# Fitting an antibody to a COMM domain-containing protein

A lone tyrosine sits on a loop between helices in the site considered here, on a COMM domain-containing protein. The binder is an antibody Fv. All structures and binding changes are computational predictions, not observations.

Target sequence: MQLHFTKDVLPDSVSTDFQNLNKLNEQQFLCLIEILFQFLLEPKETERFMQKLTEFAGQHGMSAGPLRNLMKSVLLVPQGALKKNLTTEQIREDLVTLGLYEDKSALFSQQWGEHYAALSRLAVGQTLMVNQLVDMEWKFGVTVGTSEIYKVGNIFLQLKLVVRKGNSTENIYMELTLPQFYNFLHEMERAKASMECFS

Starting antibody: VH: EVQLVQSGAEVKKPGASVKVSCKASGYTFTDYDIHWVRQAPGQGLEWIGYILMFFGLTTYRRKFQGRVTMTADTSTSTVYMELSSLRSEDTAVYYCARLLNRHSPWDFDYWGQGTLVTVSS VL: DVQVTQSPSSLSASVGDRVTITCRSSQSVLKYRGKDLLSWYLHKPGKAPQLLIYEASTRASGVPDRFSGSGSGTDFTLTISSLQPEDFATYYCQQFYGNVLTFGQGTKVEIK

Predicted structure:
Amino acid sequence: MQLHFTKDVLPDSVSTDFQNLNKLNEQQFLCLIEILFQFLLEPKETERFMQKLTEFAGQHGMSAGPLRNLMKSVLLVPQGALKKNLTTEQIREDLVTLGLYEDKSALFSQQWGEHYAALSRLAVGQTLMVNQLVDMEWKFGVTVGTSEIYKVGNIFLQLKLVVRKGNSTENIYMELTLPQFYNFLHEMERAKASMECFS
Amino acid sequence: EVQLVQSGAEVKKPGASVKVSCKASGYTFTDYDIHWVRQAPGQGLEWIGYILMFFGLTTYRRKFQGRVTMTADTSTSTVYMELSSLRSEDTAVYYCARLLNRHSPWDFDYWGQGTLVTVSS
Amino acid sequence: DVQVTQSPSSLSASVGDRVTITCRSSQSVLKYRGKDLLSWYLHKPGKAPQLLIYEASTRASGVPDRFSGSGSGTDFTLTISSLQPEDFATYYCQQFYGNVLTFGQGTKVEIK
Repeated sequence: MQLHFTKDVLPDSVSTDFQNLNKLNEQQFLCLIEILFQFLLEPKETERFMQKLTEFAGQHGMSAGPLRNLMKSVLLVPQGALKKNLTTEQIREDLVTLGLYEDKSALFSQQWGEHYAALSRLAVGQTLMVNQLVDMEWKFGVTVGTSEIYKVGNIFLQLKLVVRKGNSTENIYMELTLPQFYNFLHEMERAKASMECFS
Repeated sequence: EVQLVQSGAEVKKPGASVKVSCKASGYTFTDYDIHWVRQAPGQGLEWIGYILMFFGLTTYRRKFQGRVTMTADTSTSTVYMELSSLRSEDTAVYYCARLLNRHSPWDFDYWGQGTLVTVSS
Repeated sequence: DVQVTQSPSSLSASVGDRVTITCRSSQSVLKYRGKDLLSWYLHKPGKAPQLLIYEASTRASGVPDRFSGSGSGTDFTLTISSLQPEDFATYYCQQFYGNVLTFGQGTKVEIK
């Protein structure tokens, strides 16, 4: 079994879990995948994730325990795909290799593409936490028009992050709108908390 | 040895219900779904539905929705199919089957011996 | 729902004949690990159906090699290379899509 998202040999139970996932209808499958991606965007919320799975199981008359265990196996794919920066096609191919039917694999990979920007920004925040942020500088500006749009003026921030990577430092430059900056800070705080939960 | 043993033949009047049992042995009961298939005289095979052991859900062909109920008793490894509001067209041999083998790529497809249900006035 | 149509509905043949049965699905069948989810069954009166071919071309355990399956997408074929006396039966193709199993209407193979 050749997979892009991992080099590890997976237990047979992972393939079995994907085969059981095939047995859900499209609506149930999409709902579970959305629950999964919301957890990936807020990885500190493990209890909420498990609660949502239990609520889903109750709503559909399912056994909650098997569902929760199944979803832990499904979680491995997007986690590995994000870590290895896989393309949408590569994640789709891995799902097919794991035994997911092609229609569900396409739906999953479509959802991956829709969430990828947010997941990638979260992963950058986790990288900064691991590589030890040494310094941060920022300045902001306002876009000013000569017409009626002056009242709408756009605030933007130019951010310089100095990051220690081993024995060297690197500068990372970004330009953010004010809402993007607050979201970046929120995602950085979430990533830090998730790292502290890792054993 | 995998075996599916069904209950015996039944004669019913129109409007009644029938409950057919299928006792499984020789494998881990909850690892495989059980399907129900029937064949009316002179007709082809007709899929009725299945029970998802892993999730405890049922899926029925639209034609039977509202008239069929499938249940499982894990303590006895037995699946039941109950068909209500019987009509003469429901006269058929009913089979339970283990069709789609999860993860076991080349197991034989196992079928019960069939249960004749006759609906006559 | 996916519809599955077999051709012919019946045929007469002699022992030793090559028999070909076709199965057409109204839409492409699902794939499982790159294999089309289409199966072939043999059914004799008074007996349970017997799985012959699954995943379009894979013979089930114990099935003689005179049985072969081919095709992809919407068009599939079961071939019996040299018909034997025990092969006179009704043959069904079957697909699985959207959590619904669909059988073809059947092809009866009779002795000439």

H: and L: mark heavy- and light-chain residues, numbered sequentially along each chain; target residues have no prefix. Each mutant is compared with the parent sequence, the best design so far, and only improvements carry forward.

## CDR-H2 and the light-chain loops

Before I order H:L57→S, does it hurt binding? No, it is predicted to be essentially neutral, so leucine stays. The starting antibody has no reliable placement on the target, whereas the mutant rests this CDR-H2 serine against M62.

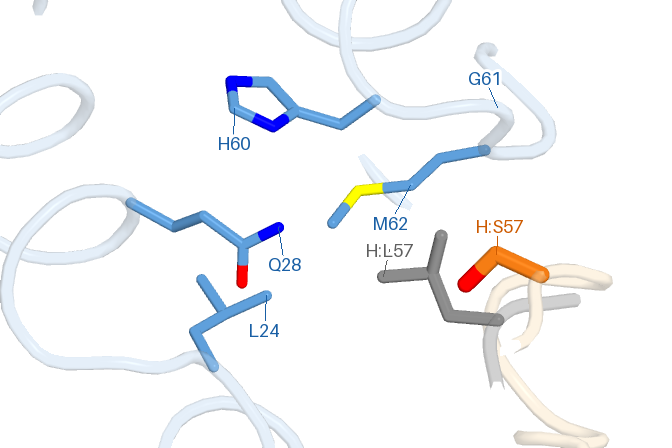
H:L57→S near H60, G61 and M62, with the old side chain gray, the new one orange and target residues blue. In every panel, a dashed line is a polar contact in that particular model; only those that persist from model to model count as bonds in the text.

What is the expected affinity change for H:F55→Y? A decrease. The replacement adds a hydroxyl to a CDR-H2 ring, but neither version is placed reliably enough to show why that matters.

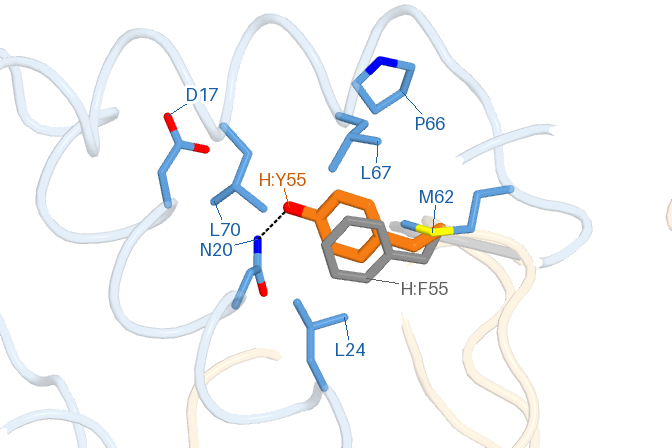
H:F55→Y with target residues N20, L24, M62, L67 and L70.

Would one expect L:L30→M to bind less well than the parent sequence? Yes, weaker binding is predicted. Methionine gives CDR-L1 a longer, unbranched side chain, but its contacts, like leucine's, are uncertain.

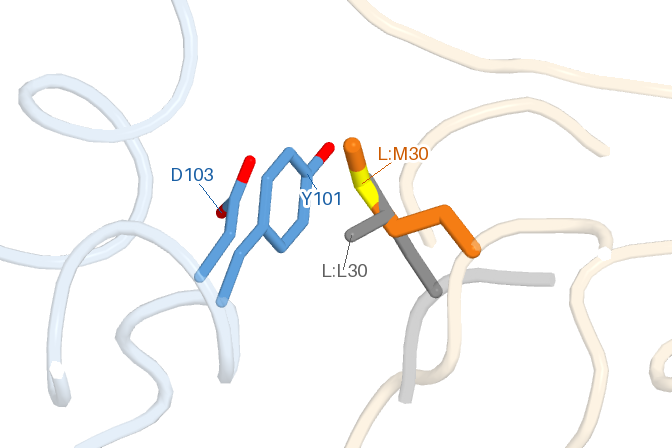
L:L30→M with target residues Y101 and D103.

Does L:K31→H, also in CDR-L1, hurt binding? Yes, predicted binding suffers. A flexible, positive side chain becomes a mostly neutral ring, with no dependable structure to explain the loss.

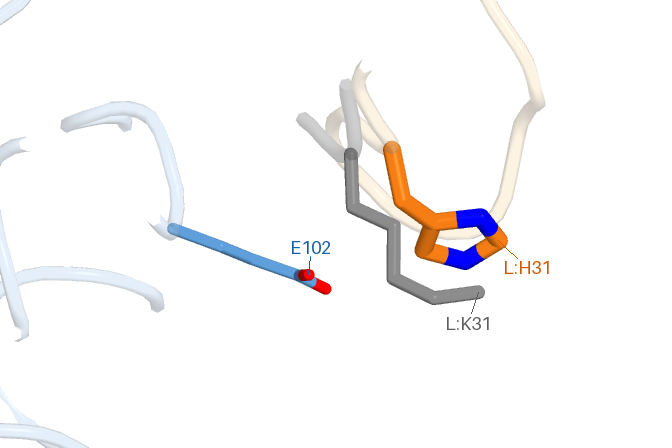
L:K31→H with the target's E102.

What affinity change is expected for H:F54→M + L:N99→W? A decrease. CDR-H2 loses an aromatic side chain while CDR-L3 gains one. The binding geometry is unresolved, and neither replacement can be blamed alone.

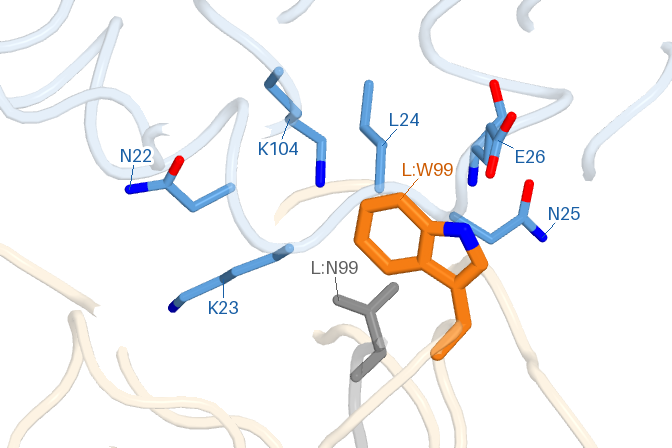
L:N99→W with target residues N22 through E26 and K104.

Would one expect H:L52→W to weaken binding? Yes, weaker binding is expected. Tryptophan adds considerable bulk to CDR-H2, though no trustworthy contacts show whether crowding is the cause.

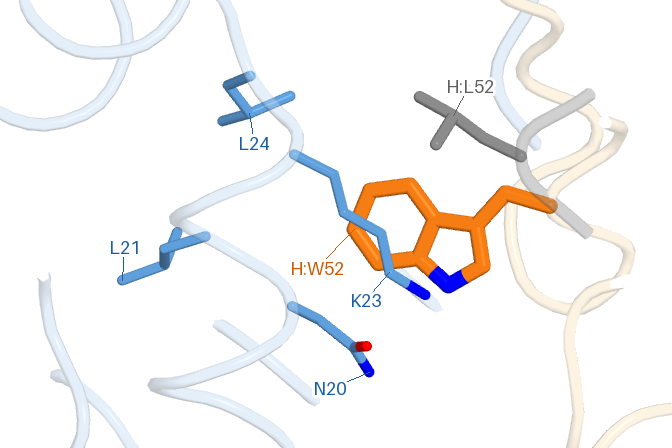
H:L52→W with target residues N20, K23 and L24.

Before H:L52→D goes on the order sheet, does it hurt binding? No, it is predicted to help, and it joins the parent sequence. The antibody now has a well-defined placement, with aspartate lying against the target's helical K23 and forming a salt bridge. Charge pairing, which neither leucine nor tryptophan offers, plausibly explains the gain.

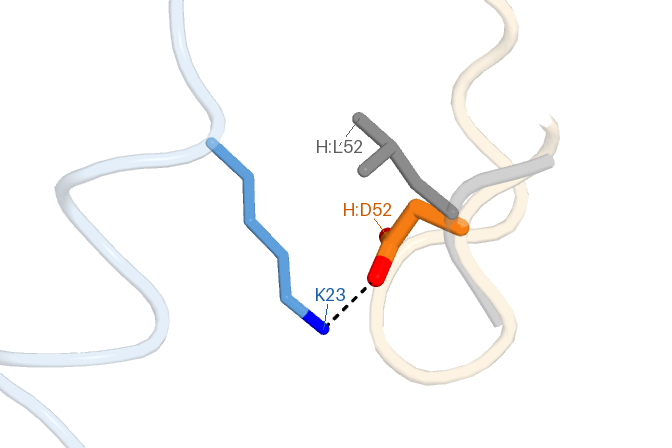
H:L52→D with the target's K23.

## CDR-L1 and the target's Y101 loop

What is the expected affinity change for L:L30→V + L:Y32→S? A large increase, and both replacements carry forward. Valine keeps leucine's contacts with Y101 and D103. Serine still meets Y101 but gives up tyrosine's hydrogen bond to Q19 and its contact with G99. Nearby, the L:G34 backbone gains a hydrogen bond to E102. Smaller side chains may let the loop settle more snugly, although their separate contributions are unknown.

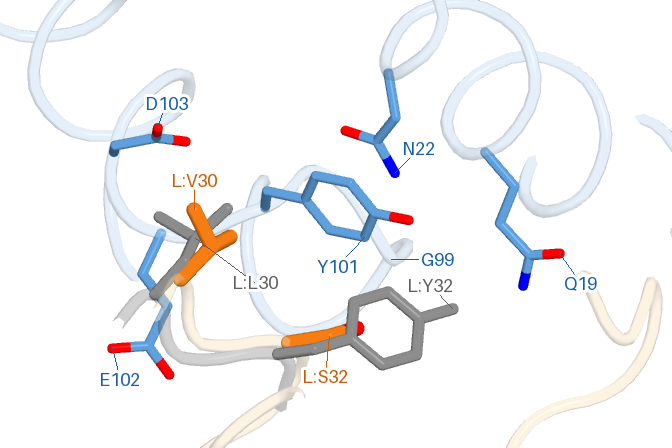
L:L30→V + L:Y32→S with target residues Q19, G99, Y101, E102 and D103.

Would one expect L:R33→T to bind less well than the parent sequence? Yes, weaker binding is predicted. Arginine lies against G99 and hydrogen-bonds to S15 and to the backbone of T97 and L98, at the end of a helix. Threonine only grazes V96 and E102, and is probably too short to reach arginine's partners.

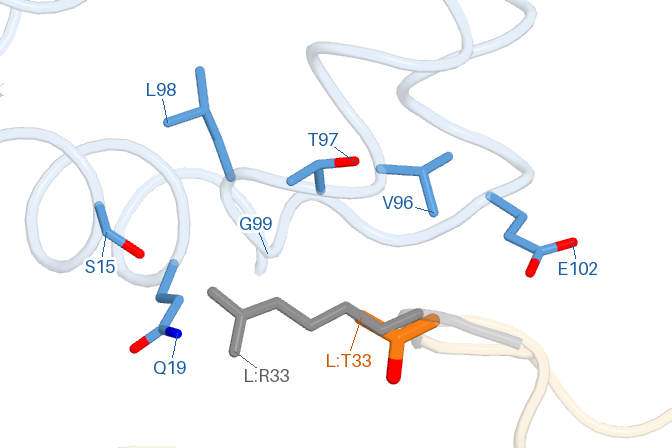
L:R33→T with target residues S15, V96 through G99, and E102.

## The heavy-chain loops

Does H:L57→S hurt binding in the current parent sequence? No, predicted binding improves greatly, and serine is kept. Leucine presses against M62, whereas serine only brushes H60, G61 and M62. Elsewhere, H:W106 gains contact with K23, L:V30 leaves D103, and L:N99 loses hydrogen bonds to the N22 and K23 backbone. These shifts do not readily explain so large a gain. Since the same replacement is neutral in the starting antibody, its value appears to depend on the other changes.

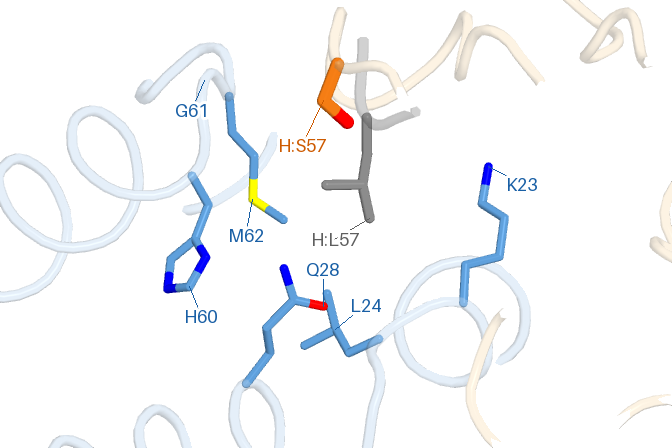
H:L57→S with target residues K23, H60, G61 and M62.

What affinity change is expected for H:W106→M? A decrease. This CDR-H3 tryptophan rests on K23 and hydrogen-bonds to Y101, while methionine makes no lasting contact. H:F55 also loses contact with N20, although H:H103 now meets Q19 and L:N99 hydrogen-bonds to the K23 and L24 backbone. Tryptophan's broad ring and NH donor probably serve two parts of the site in a way methionine cannot.

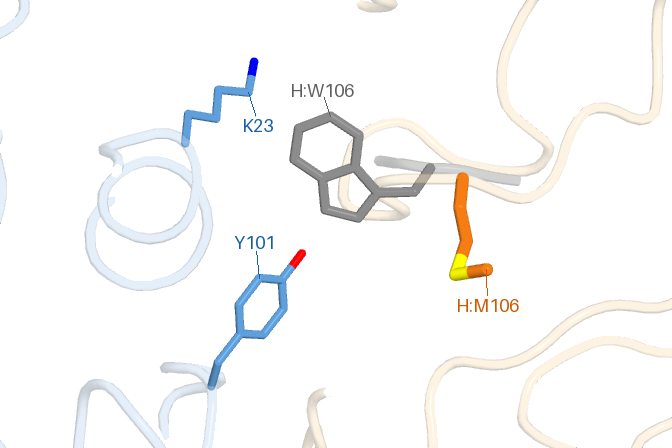
H:W106→M with target residues K23 and Y101.

## Around the target's E102 and K23

Would one expect L:K31→H + L:R33→Q to weaken binding? Yes, far weaker binding is predicted. Lysine lies against E102 and shares a backbone-to-backbone hydrogen bond with it; histidine merely skims Q19. Arginine contacts V96 and hydrogen-bonds to the T97 backbone; glutamine finds no stable partner.

L:S32 shifts to V96 and G99, both it and L:V30 leave Y101, and H:D52 loses its packing against K23. This suggests that CDR-L1 slips out of position. Both replacements may contribute, since earlier single changes at each position also lower predicted binding.

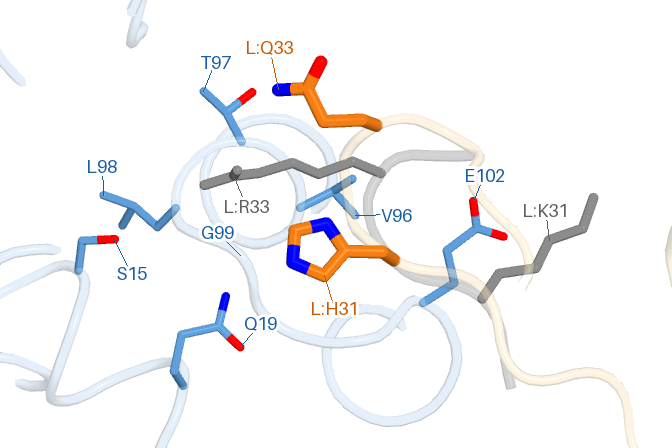
L:K31→H + L:R33→Q with target residues Q19, V96, T97 and E102.

Before I order L:G34→K, does it hurt binding? No, it is predicted to be about neutral, so glycine stays. Both residues hydrogen-bond to E102 through their backbone, which may explain the tolerance. Lysine adds no salt bridge despite the nearby acid.

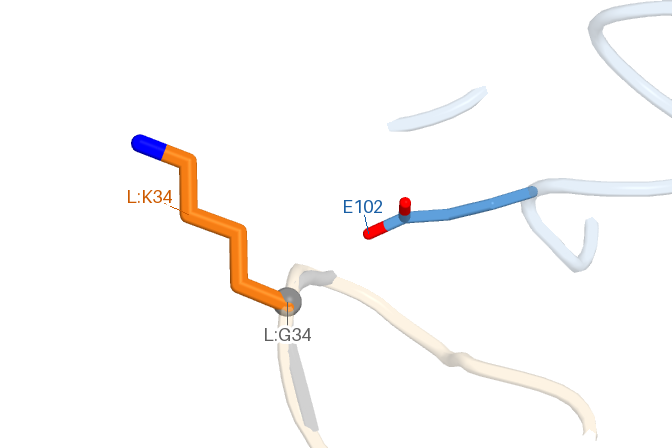
L:G34→K with the target's E102.

What is the expected affinity change for H:Y50→E? A decrease. The CDR-H2 tyrosine touches K23 only lightly, and glutamate makes no persistent target contact despite its complementary charge. H:W106 also loses its packing with K23, as does L:N99 with N25, so the tyrosine may support neighboring side chains.

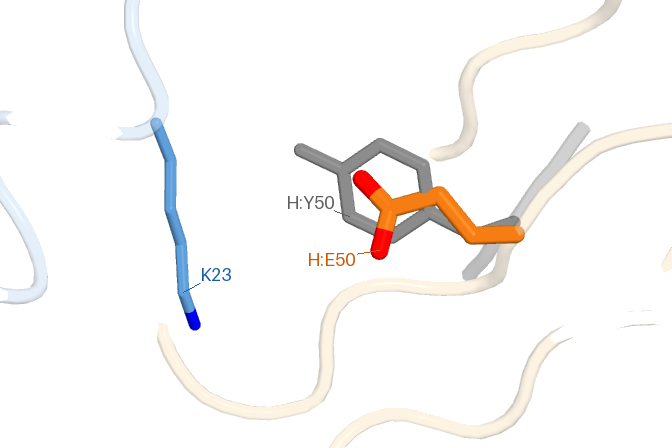
H:Y50→E with the target's K23.

## The whole interface

The best design carries H:L52→D + H:L57→S + L:L30→V + L:Y32→S. Its interface is confidently modelled, and it is predicted to bind far better than the starting antibody.

Its sequence: VH: EVQLVQSGAEVKKPGASVKVSCKASGYTFTDYDIHWVRQAPGQGLEWIGYIDMFFGSTTYRRKFQGRVTMTADTSTSTVYMELSSLRSEDTAVYYCARLLNRHSPWDFDYWGQGTLVTVSS VL: DVQVTQSPSSLSASVGDRVTITCRSSQSVVKSRGKDLLSWYLHKPGKAPQLLIYEASTRASGVPDRFSGSGSGTDFTLTISSLQPEDFATYYCQQFYGNVLTFGQGTKVEIK

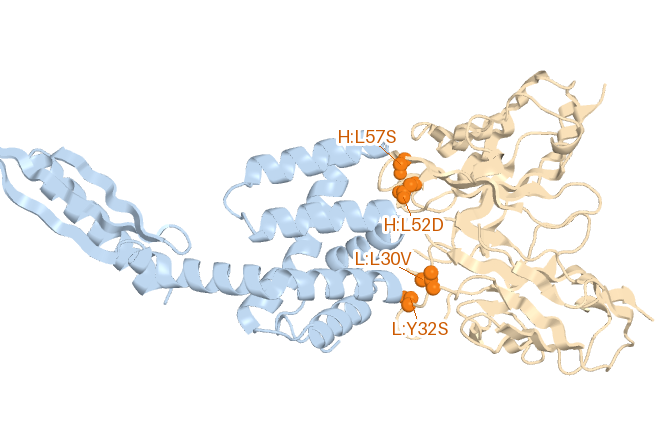
The whole complex, with the target pale blue, the antibody pale orange and side chains that differ from the start as orange spheres.

What does this target want from a binder? At K23, the predictions favor well-placed acids, with H:D33 and H:D52 forming salt bridges, and a tryptophan at H:106 that also reaches Y101. Beside them, H:F54 and H:F55 cover N20 and a hydrophobic patch comprising L24, M62, P66, L67 and L70. A small serine is preferred at H:57 once the other replacements are present.

Around Y101, the predictions favor the compact pair L:V30 and L:S32, alongside hydrophobic L:L37 and L:F96. CDR-L1 does best with lysine at L:31, a long arginine at L:33 reaching the T97 backbone, and its own backbone hydrogen-bonded to E102.

The predictions argue against bulky hydrophobic residues at H:52, a hydroxyl on H:F55, methionine at L:30 or H:106, histidine at L:31, and shortening L:R33. They also disfavor trading H:Y50 for glutamate: an acid near K23 appears to help only where it can actually pair with the lysine.